# Reshaping a nanobody against an archaeal ribosomal subunit interface protein

The target was a ribosomal subunit interface protein from Archaea, possibly a single domain of it, and the binder was a 120-residue nanobody.

Target sequence: MPEEPLNDTLELGGSIVLSGFRAIDGASMVILKKVIGNYVKKMSERAEKFEQLALTVKSVHENENSKKFELNAKLVDNGKVFNSEFVDKNIFVAVDSALKKLESERFK

Starting nanobody: EVQLVESGGGLVQPGGSLTLSCAASGFTVSRVVMAWYRQAPGKKRELVAGVFSSGSTVYMDSVKGRFTISRDNAKNSVYLQMNSLRAEDTAVYYCAAALSGDDGFGFSYWGQGTLVTVSS

Predicted structure:
């Protein structure tokens, strides 16, 4: 029986998959989608065959006054898989840094 | 203590230009996301432009090509250059900073706003 699984997966343009972003407020998501798109454009121009970018976020509460975002990023380029991860209290820093690290990992 | 102080708003004719400034204190603008939002009467506050620590910039579609966000790290300030202004750009413009996700809402710090009026 399908329990409505949390629909935590969002596709942007068919090749970008976001998971776990449901808890992020709409105003933040507007900015995040734009920066993710910018990274995808840059990586697509350099990739051999850009197939997918997947981002997964988890929130970790260290205490009542602190939480962190664990970002896992995956790039699939011509069947080859590249990964990065980054953790930060600031979701924007976490996303930007994970993508920057992923870009560096692929295009050394 | 975190403070954001906007300036540069005013009355301008359609097609004109203005530069908004945001002087920040209590944090380093280059280490966070800085953004400009605006709110027209009776409307929701909306993103205008943002600049990330990496230097990446984002813009709402209706201002792309007309507005430019920039950052001066030496002055710890952020600017919004607004060109080709239209009546629909009339709004109070707010500088905002996203220092931490502790509150879960993204942008935790806001200036008091500066009014831009574009009269036809």
């Amino acid at each position: 029986m399908p329990e409505e699984p949390l629909n935590d997966t969002l596709e942007l343009g068919g090749s970008i998959v976001l998971s776990g972003f449901r808890a992020i407020d709409g105003a933040s998501m507007v900015i995040l989608k734009k920066v993710i798109g910018n990274y995808v454009k840059k990586m697509s121009e350099r990739a051999e065959k850009f197939e997918q970018l997947a981002l997964t976020v988890k929130s970790v509460h260290e205490n009542e006054n602190s939480k962190k975002f664990e970002l896992n990023a995956k790039l699939v380029d011509n069947g080859k898989v590249f990964n990065s991860e980054f953790v930060d209290k600031n979701i924007f820093v976490a996303v930007d840094s994970a993508l920057k690290k992923l870009e560096s990992e692929r295009f050394k | 203590e975190v403070q954001l102080v906007e300036s540069g708003g005013g009355l301008v004719q359609p097609g004109g230009s203005l530069t908004l400034s945001c002087a920040a204190s209590g944090f380093t603008v280059s280490r966070v996301v800085m953004a400009w939002y605006r709110q027209a009467p009776g409307k929701k506050r909306e993103l205008v432009a943002g600049v990330f620590s990496s230097g990446s910039t984002v813009y709402m579609d209706s201002v792309k090509g007309r507005f430019t966000i920039s950052r001066d790290n030496a002055k710890n300030s952020v600017y919004l250059q607004m060109n080709s202004l239209r009546a629909e750009d009339t709004a109070v413009y707010y500088c905002a900073a996203a220092l931490s996700g502790d509150d879960g809402f993204g942008f935790s710090y806001w200036g008091q706003g500066t009014l831009v009026t574009v009269s036809s």

The target site included a helix carrying I31, K34, V35, N38 and Y39, another carrying I91, F92, V93, D96 and K100, and nearby strand and loop residues such as I24, F69, D88, K89 and N90. Numbering runs sequentially along each chain, without an antibody scheme.

All structures here were modeled, and every verdict on binding is a prediction drawn from a computed interface score. Each trial mutated the best design so far, called the reference, and was compared with it.

## Trial 1: S56→V

The CDR2 mutation S56→V increased predicted affinity. Serine had only grazed the target's V35, whereas valine packed against V35, N38 and Y39, suggesting that a branched hydrophobic group suited this helix face. Elsewhere, binder S54 lost a hydrogen bond to target D96, while binder D102 and G104 gained backbone hydrogen bonds with target N90 and K89, respectively. The variant became the reference.

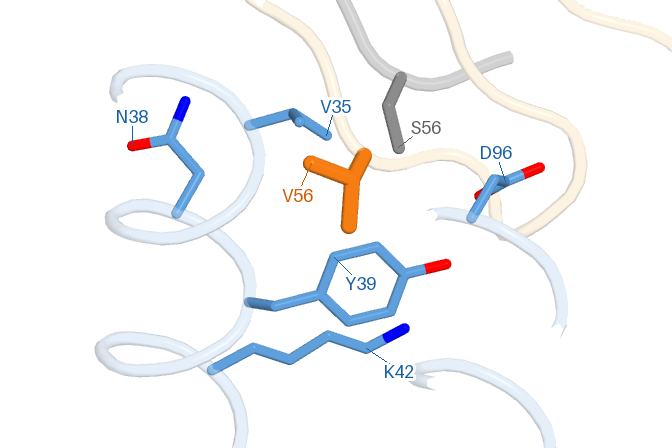
S56→V beside target V35, N38 and Y39, with the old side chain in gray, the new one in orange and target residues in blue. These views use one predicted model apiece and draw its polar contacts as dashes; some don't hold up in repeat predictions, and the text doesn't count them.

## Trial 2: S53→Y and S54→R

Together, S53→Y and S54→R were predicted to weaken binding greatly. In the reference, these CDR2 serines hydrogen-bonded to the target, S53 to D96 and S54 to Y39. The variant could not be placed reliably and was dropped. Two large side chains may have crowded the surface, though neither was tested alone.

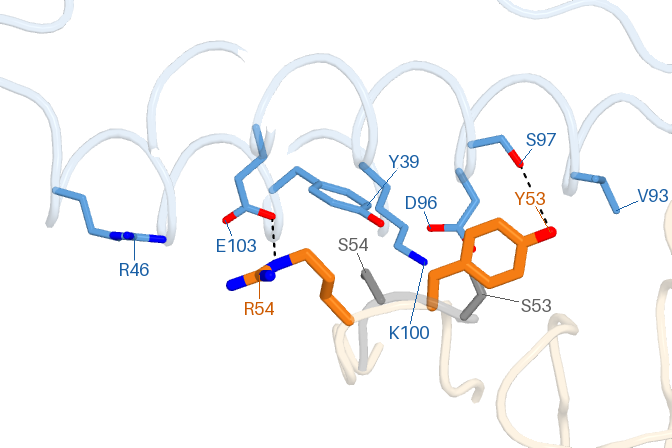
S53→Y and S54→R near target Y39, D96 and K100.

## Trial 3: D103→E and G104→L

Predicted affinity rose with D103→E and G104→L in CDR3. Binder D103 had made little contact, while E103 formed a backbone hydrogen bond to target N90. L104 kept glycine's backbone bond with target I91, lost the one with K89, and packed against K67, F69 and K89. Covering that aromatic ring and the lysine stems may have helped, but the gain belonged to the pair, and both were carried forward.

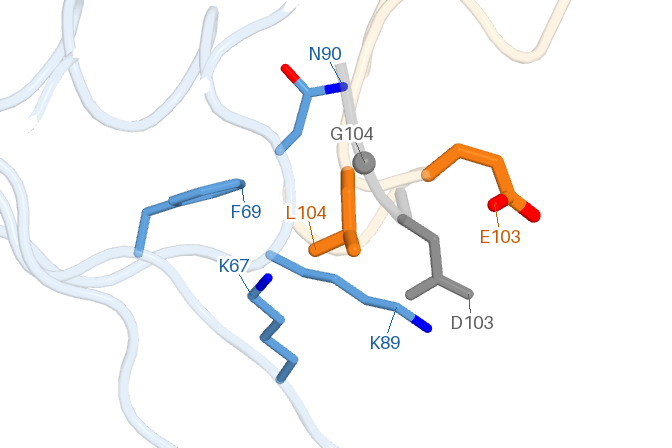
D103→E and G104→L with target K67, F69, K89 and N90.

## Trial 4: S54→E and S100→A

The variant with S54→E in CDR2 and S100→A in CDR3 was inferior by the score. Binder S54 had hydrogen-bonded to target Y39 and packed against Y39 and K100; glutamate merely brushed K42. Alanine lacked the hydroxyl through which binder S100 bonded to target D88. These losses probably outweighed the gains elsewhere, which included binder F52 packing against target I31 and F92. Both serines stayed.

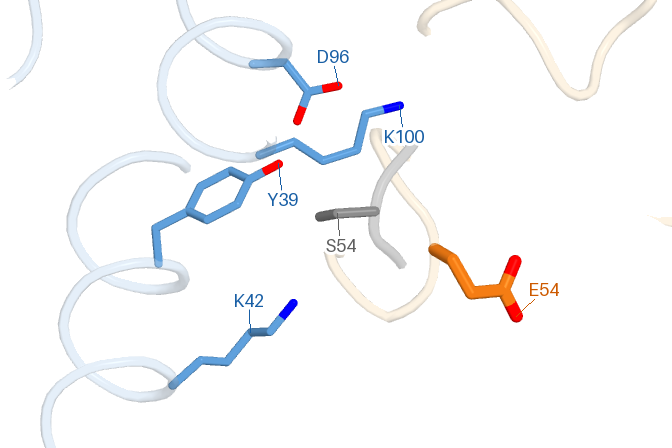
S54→E among target Y39, K42, D96 and K100.

## Trial 5: A98→T and L99→D

With A98→T and L99→D, predicted affinity fell sharply, and the reference was kept. Both original CDR3 residues lay just within reach of target N90 and V93, and the variant had no dependable pose, so contacts did not explain the drop. One possibility is that replacing leucine with a charged group disturbed the loop's own packing.

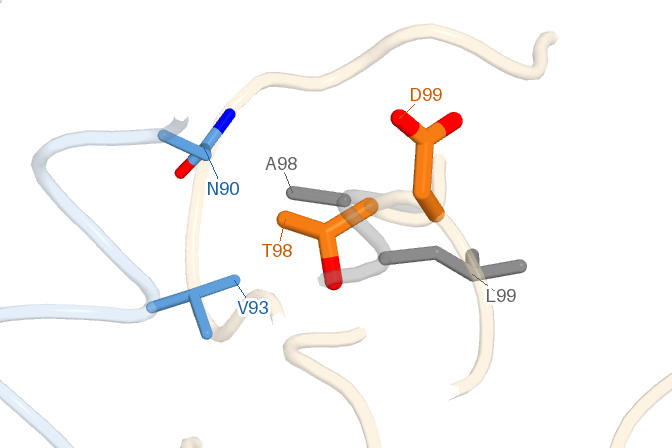
A98→T and L99→D, laid onto the earlier design's pose, beside target N90 and V93.

## Trial 6: T57→V and G106→N

Combining T57→V in CDR2 with G106→N in CDR3 was expected to reduce affinity substantially. Both positions kept their backbone hydrogen bonds, 57 to target N38 and 106 to target N90, leaving no clear cause in the contacts. Glycine permits tight turns and close approaches, so its loss may have strained CDR3. Neither mutation was retained.

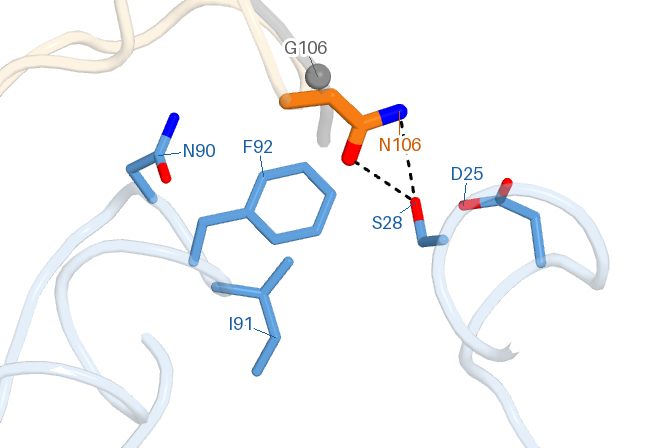
G106→N near target D25, S28, N90, I91 and F92.

## Trial 7: F52→N and L104→I

F52→N and L104→I produced a large decrease in predicted affinity and were discarded. In the reference, CDR2's F52 rested against target V35 and D96, and binder L104 against target K67, F69 and K89. No trustworthy complex emerged for the variant. Asparagine removed a broad nonpolar surface, and isoleucine moved a branch closer to the backbone; either could have spoiled the fit.

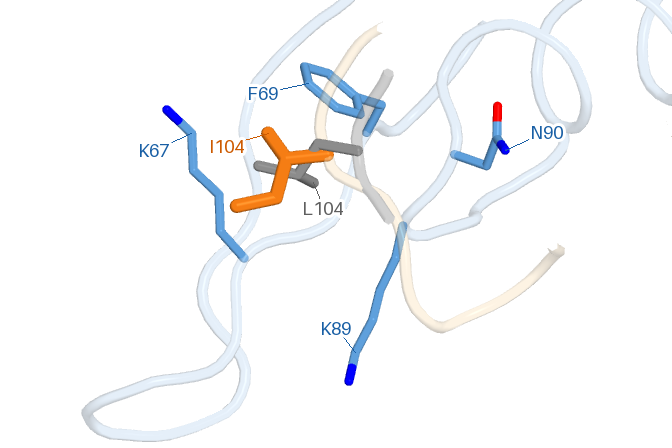
L104→I beside target K67, F69, K89 and N90.

## Trial 8: V33→L and G106→L

A design carrying V33→L in CDR1 and G106→L in CDR3 was far inferior by the score. Binder V33 had packed against target F92, and G106 had made a backbone hydrogen bond to target N90. With both leucines present, the binding arrangement was uncertain, and this trial alone could not separate their effects. The reference stood.

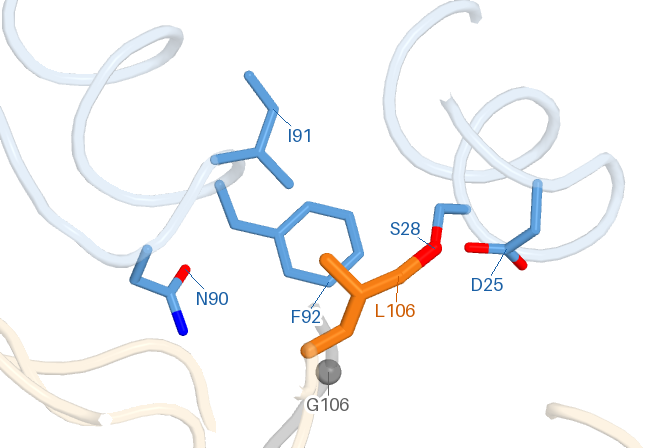
G106→L with target D25, S28, N90, I91 and F92.

## Trial 9: V33→L

On its own, V33→L was also predicted to weaken binding severely. Valine's contact with target F92 gave way to a model with no reliable pose, and valine was kept. Leucine branches farther from the backbone, a shape that may have fitted poorly here. Because this mutation was enough to cause a large drop, trial 8 said little about G106→L.

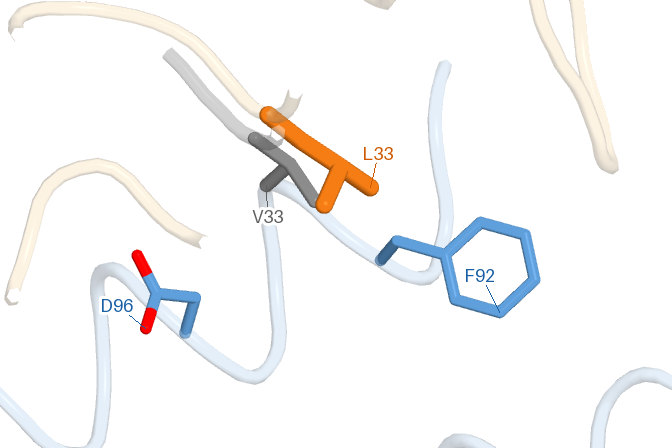
V33→L next to target F92 and D96.

## Trial 10: S100→F

Predicted affinity decreased steeply with S100→F. The new ring packed against target F86 and V93, but the serine's hydrogen bond to target D88 disappeared. Extra nonpolar contact apparently could not replace a small, well-placed donor, a reading consistent with the alanine in trial 4. Serine remained in the reference.

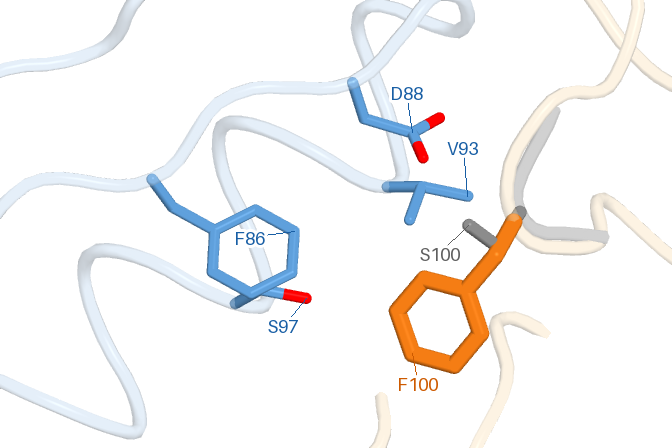
S100→F among target F86, D88, V93 and S97.

## Trial 11: A98→Y

A98→Y was expected to reduce affinity greatly and was not kept. Alanine had made only glancing contact with target N90 and V93, and the tyrosine variant could not be positioned with confidence. The base of CDR3 probably had too little room for an aromatic ring.

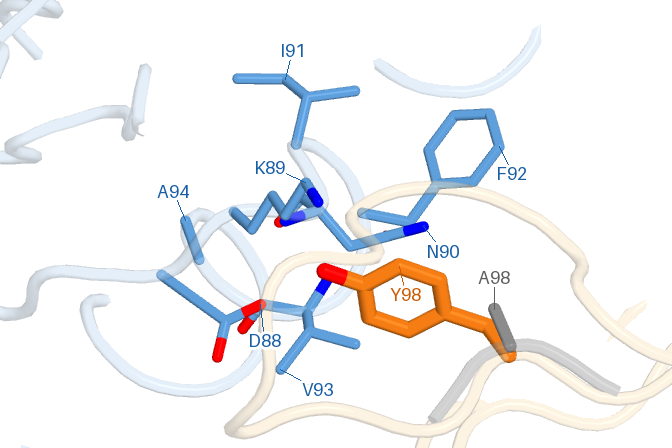
A98→Y, laid onto the earlier design's pose, near target N90, F92 and V93.

## Trial 12: V56→I

V56→I left predicted affinity essentially unchanged. Isoleucine lay against target N38 and Y39, just as valine did in the reference. The additional carbon found no new partner, which suggested that valine already covered the useful surface. Valine stayed.

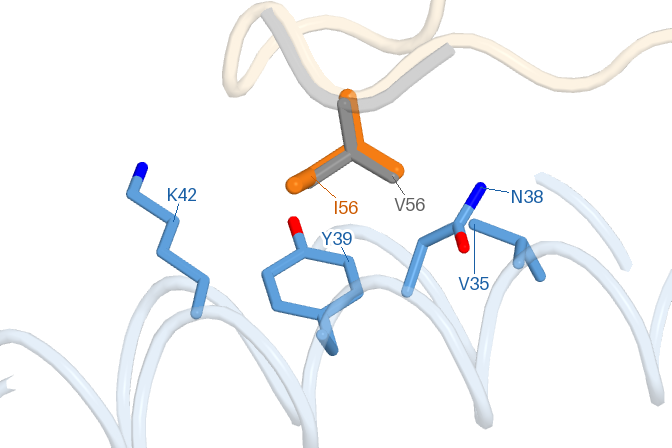
V56→I beside target V35, N38, Y39 and K42.

## Trial 13: F52→Y

After F52→Y, predicted affinity fell markedly. The ring still met target V35 and D96, but binder V33 lost its packing with target F92, and binder S54 its packing with target K100. The added hydroxyl may have been costly to bury or may have nudged neighboring residues out of position. Phenylalanine was retained.

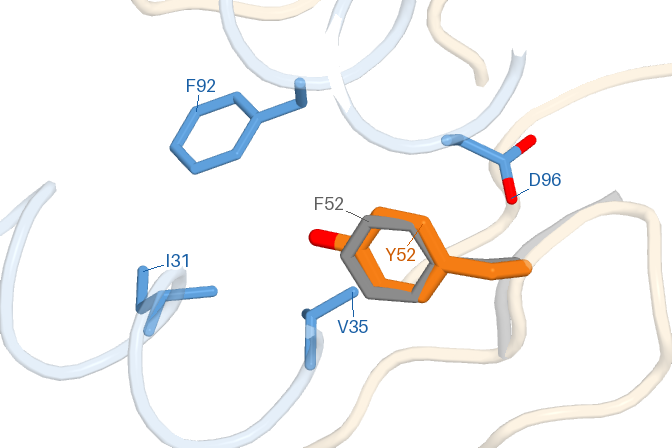
F52→Y with target I31, V35, F92 and D96.

## Trial 14: S53→T, T57→V, Y59→A and G101→K

The combination of S53→T, T57→V and Y59→A in CDR2 with G101→K in CDR3 was much inferior by the score. Binder S53, T57 and G101 had hydrogen-bonded to target D96, N38 and D88, respectively, while Y59 lightly touched target K34. With so many changes and no credible pose, the cause could not be assigned. All four were set aside.

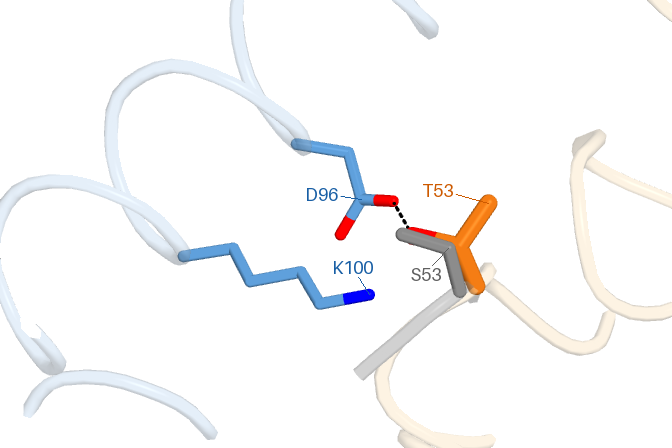
S53→T near target D96 and K100.

## Trial 15: V58→I and A98→V

V58→I in CDR2 and A98→V in CDR3 were predicted to strengthen binding. I58 kept valine's contacts with target K34 and V35 and also reached I31. V98 packed against target N90 and V93, which alanine had scarcely reached. These modest enlargements plausibly filled gaps, although binder V33 lost packing with target F92, and binder D102 with target N90. Both entered the reference, their separate contributions unknown.

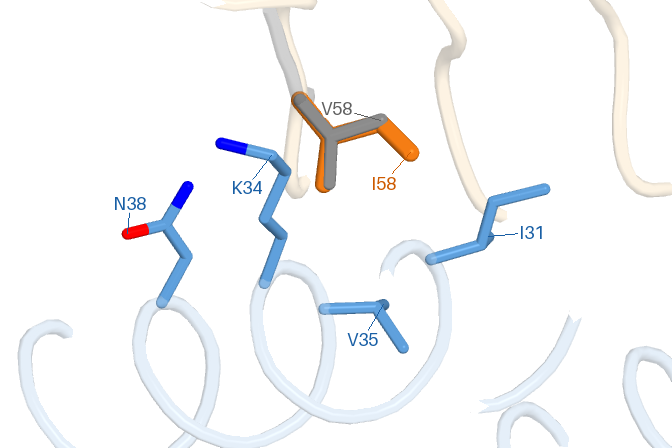
V58→I beside target I31, K34, V35 and N38.

## Trial 16: V33→I, T57→I, L104→G and F105→Q

Predicted affinity increased with V33→I, T57→I, L104→G and F105→Q, and all four were carried forward. Binder V33 had by then packed only against target D96; isoleucine added F92 and V93, perhaps because it kept the near-backbone branch that leucine lacked. I57 preserved the backbone bond to target N38.

In CDR3, restoring G104 gave up leucine's packing but allowed backbone hydrogen bonds to target K89 and N90 as well as I91. F105 had leaned on target I24, F69 and I91. Glutamine kept I24 and I91, hydrogen-bonded to the backbone of A23 and D25, and added a backbone bond to S28. This polar network may have helped offset lost contacts between binder S54 and target Y39 and between binder V56 and target N38, but no mutation was isolated.

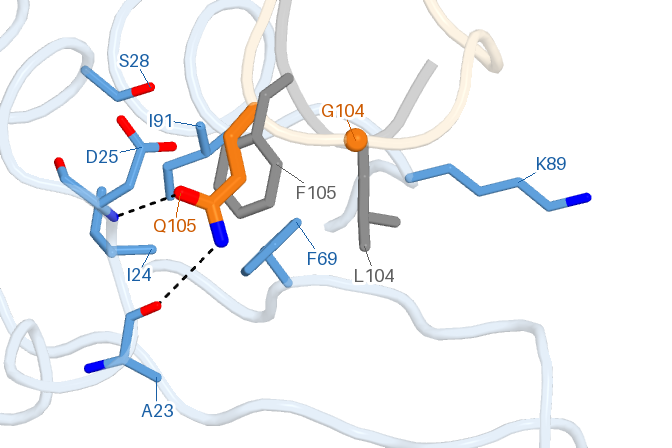
L104→G and F105→Q with target A23, I24, D25, S28, F69, K89 and I91.

## Trial 17: S53→I and S100→Y

Pairing S53→I with S100→Y was expected to reduce affinity considerably. Binder S53 had hydrogen-bonded to target Y39 and D96 and packed against K100; isoleucine only skimmed V93 and D96, although binder S54 picked up bonds to Y39 and D96. Y100 exchanged the hydrogen bond to target D88 for packing against V93. That echoed trial 10 and made position 100 the likelier culprit. The reference was unchanged.

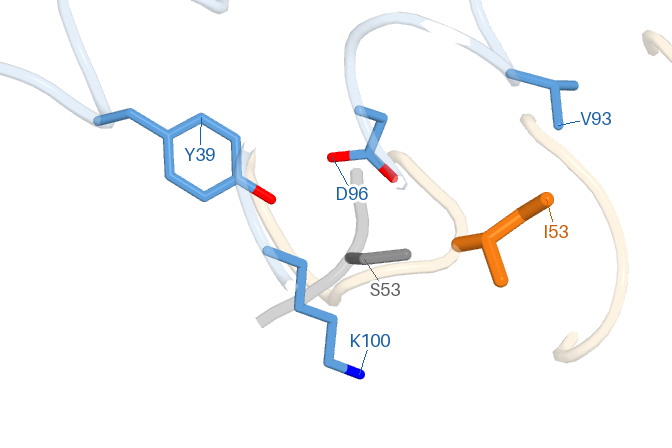
S53→I among target Y39, V93, D96 and K100.

## Trial 18: V32→A and S53→I

With V32→A and S53→I, the design was superior by the score and became the reference. I53 gave up serine's hydrogen bonds and packed against target V93, while binder S54 took over bonding to target Y39 and D96. Binder F52 gained contact with target I31, though binder I33 and V98 lost packing with target D96 and V93, respectively.

CDR1 position 32 had no stable target contact before or after, so any effect there was presumably indirect. The result also pointed further toward S100→Y as the problem in trial 17.

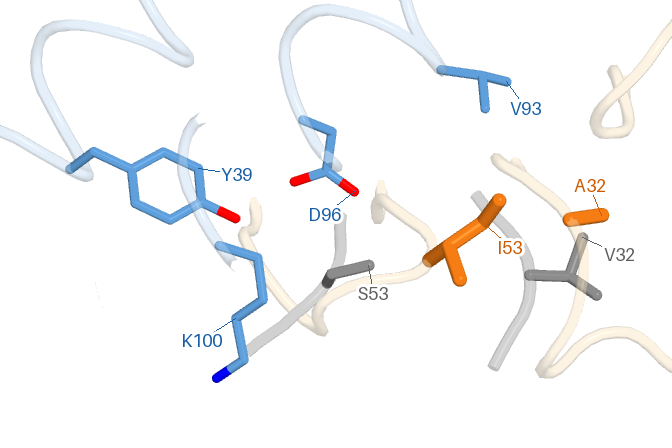
V32→A and S53→I with target Y39, V93, D96 and K100.

## The final design

The design from trial 18 was the best overall, with a confidently modeled interface and far higher predicted affinity than the start. It carried V32→A, V33→I, S53→I, S56→V, T57→I, V58→I, A98→V, D103→E and F105→Q, with position 104 back at glycine.

Final nanobody: EVQLVESGGGLVQPGGSLTLSCAASGFTVSRAIMAWYRQAPGKKRELVAGVFISGVIIYMDSVKGRFTISRDNAKNSVYLQMNSLRAEDTAVYYCAAVLSGDEGQGFSYWGQGTLVTVSS

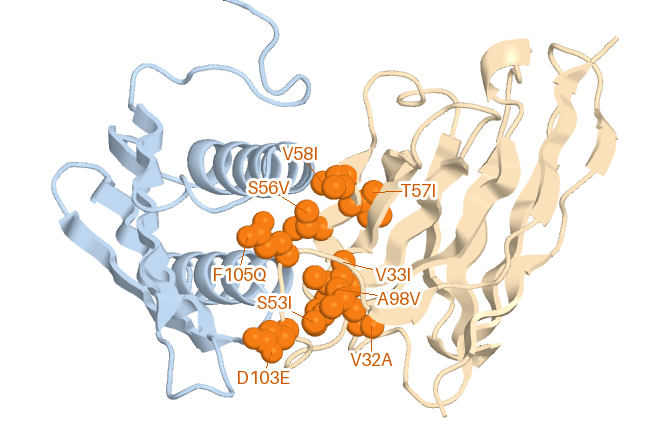
The whole final complex, with the target in pale blue, the binder in pale orange and side chains that differ from the start as orange spheres.

## What this target wants from a binder

The predictions favored closely fitted hydrophobic side chains over the target's helices. Binder F52, V56 and I58 covered the face running from target I31 to Y39, with isoleucine serving about equally at 56. Framework L47 and M60 added packing, and D61 formed a salt bridge with target K34. Around target N90, F92 and V93, the favored designs used residues branched near the backbone: I33, I53 and V98, each introduced alongside other mutations.

Around that packing, the predictions favored small or polar residues. Binder S54 bonded to target Y39 and D96, S100 to target D88, and Q105 to the target backbone at A23 and D25. The CDR3 backbone, including glycines 101, 104 and 106, hydrogen-bonded along target D88 to I91.

The clearest things to avoid in the binder, each sharply lowering predicted affinity on its own, were leucine at 33, tyrosine at 52 or 98, and phenylalanine at 100. Charged residues at 54, 99 or 101 and replacements for G106 also appeared only in disfavored designs, but always with other mutations, so the case against them was less certain.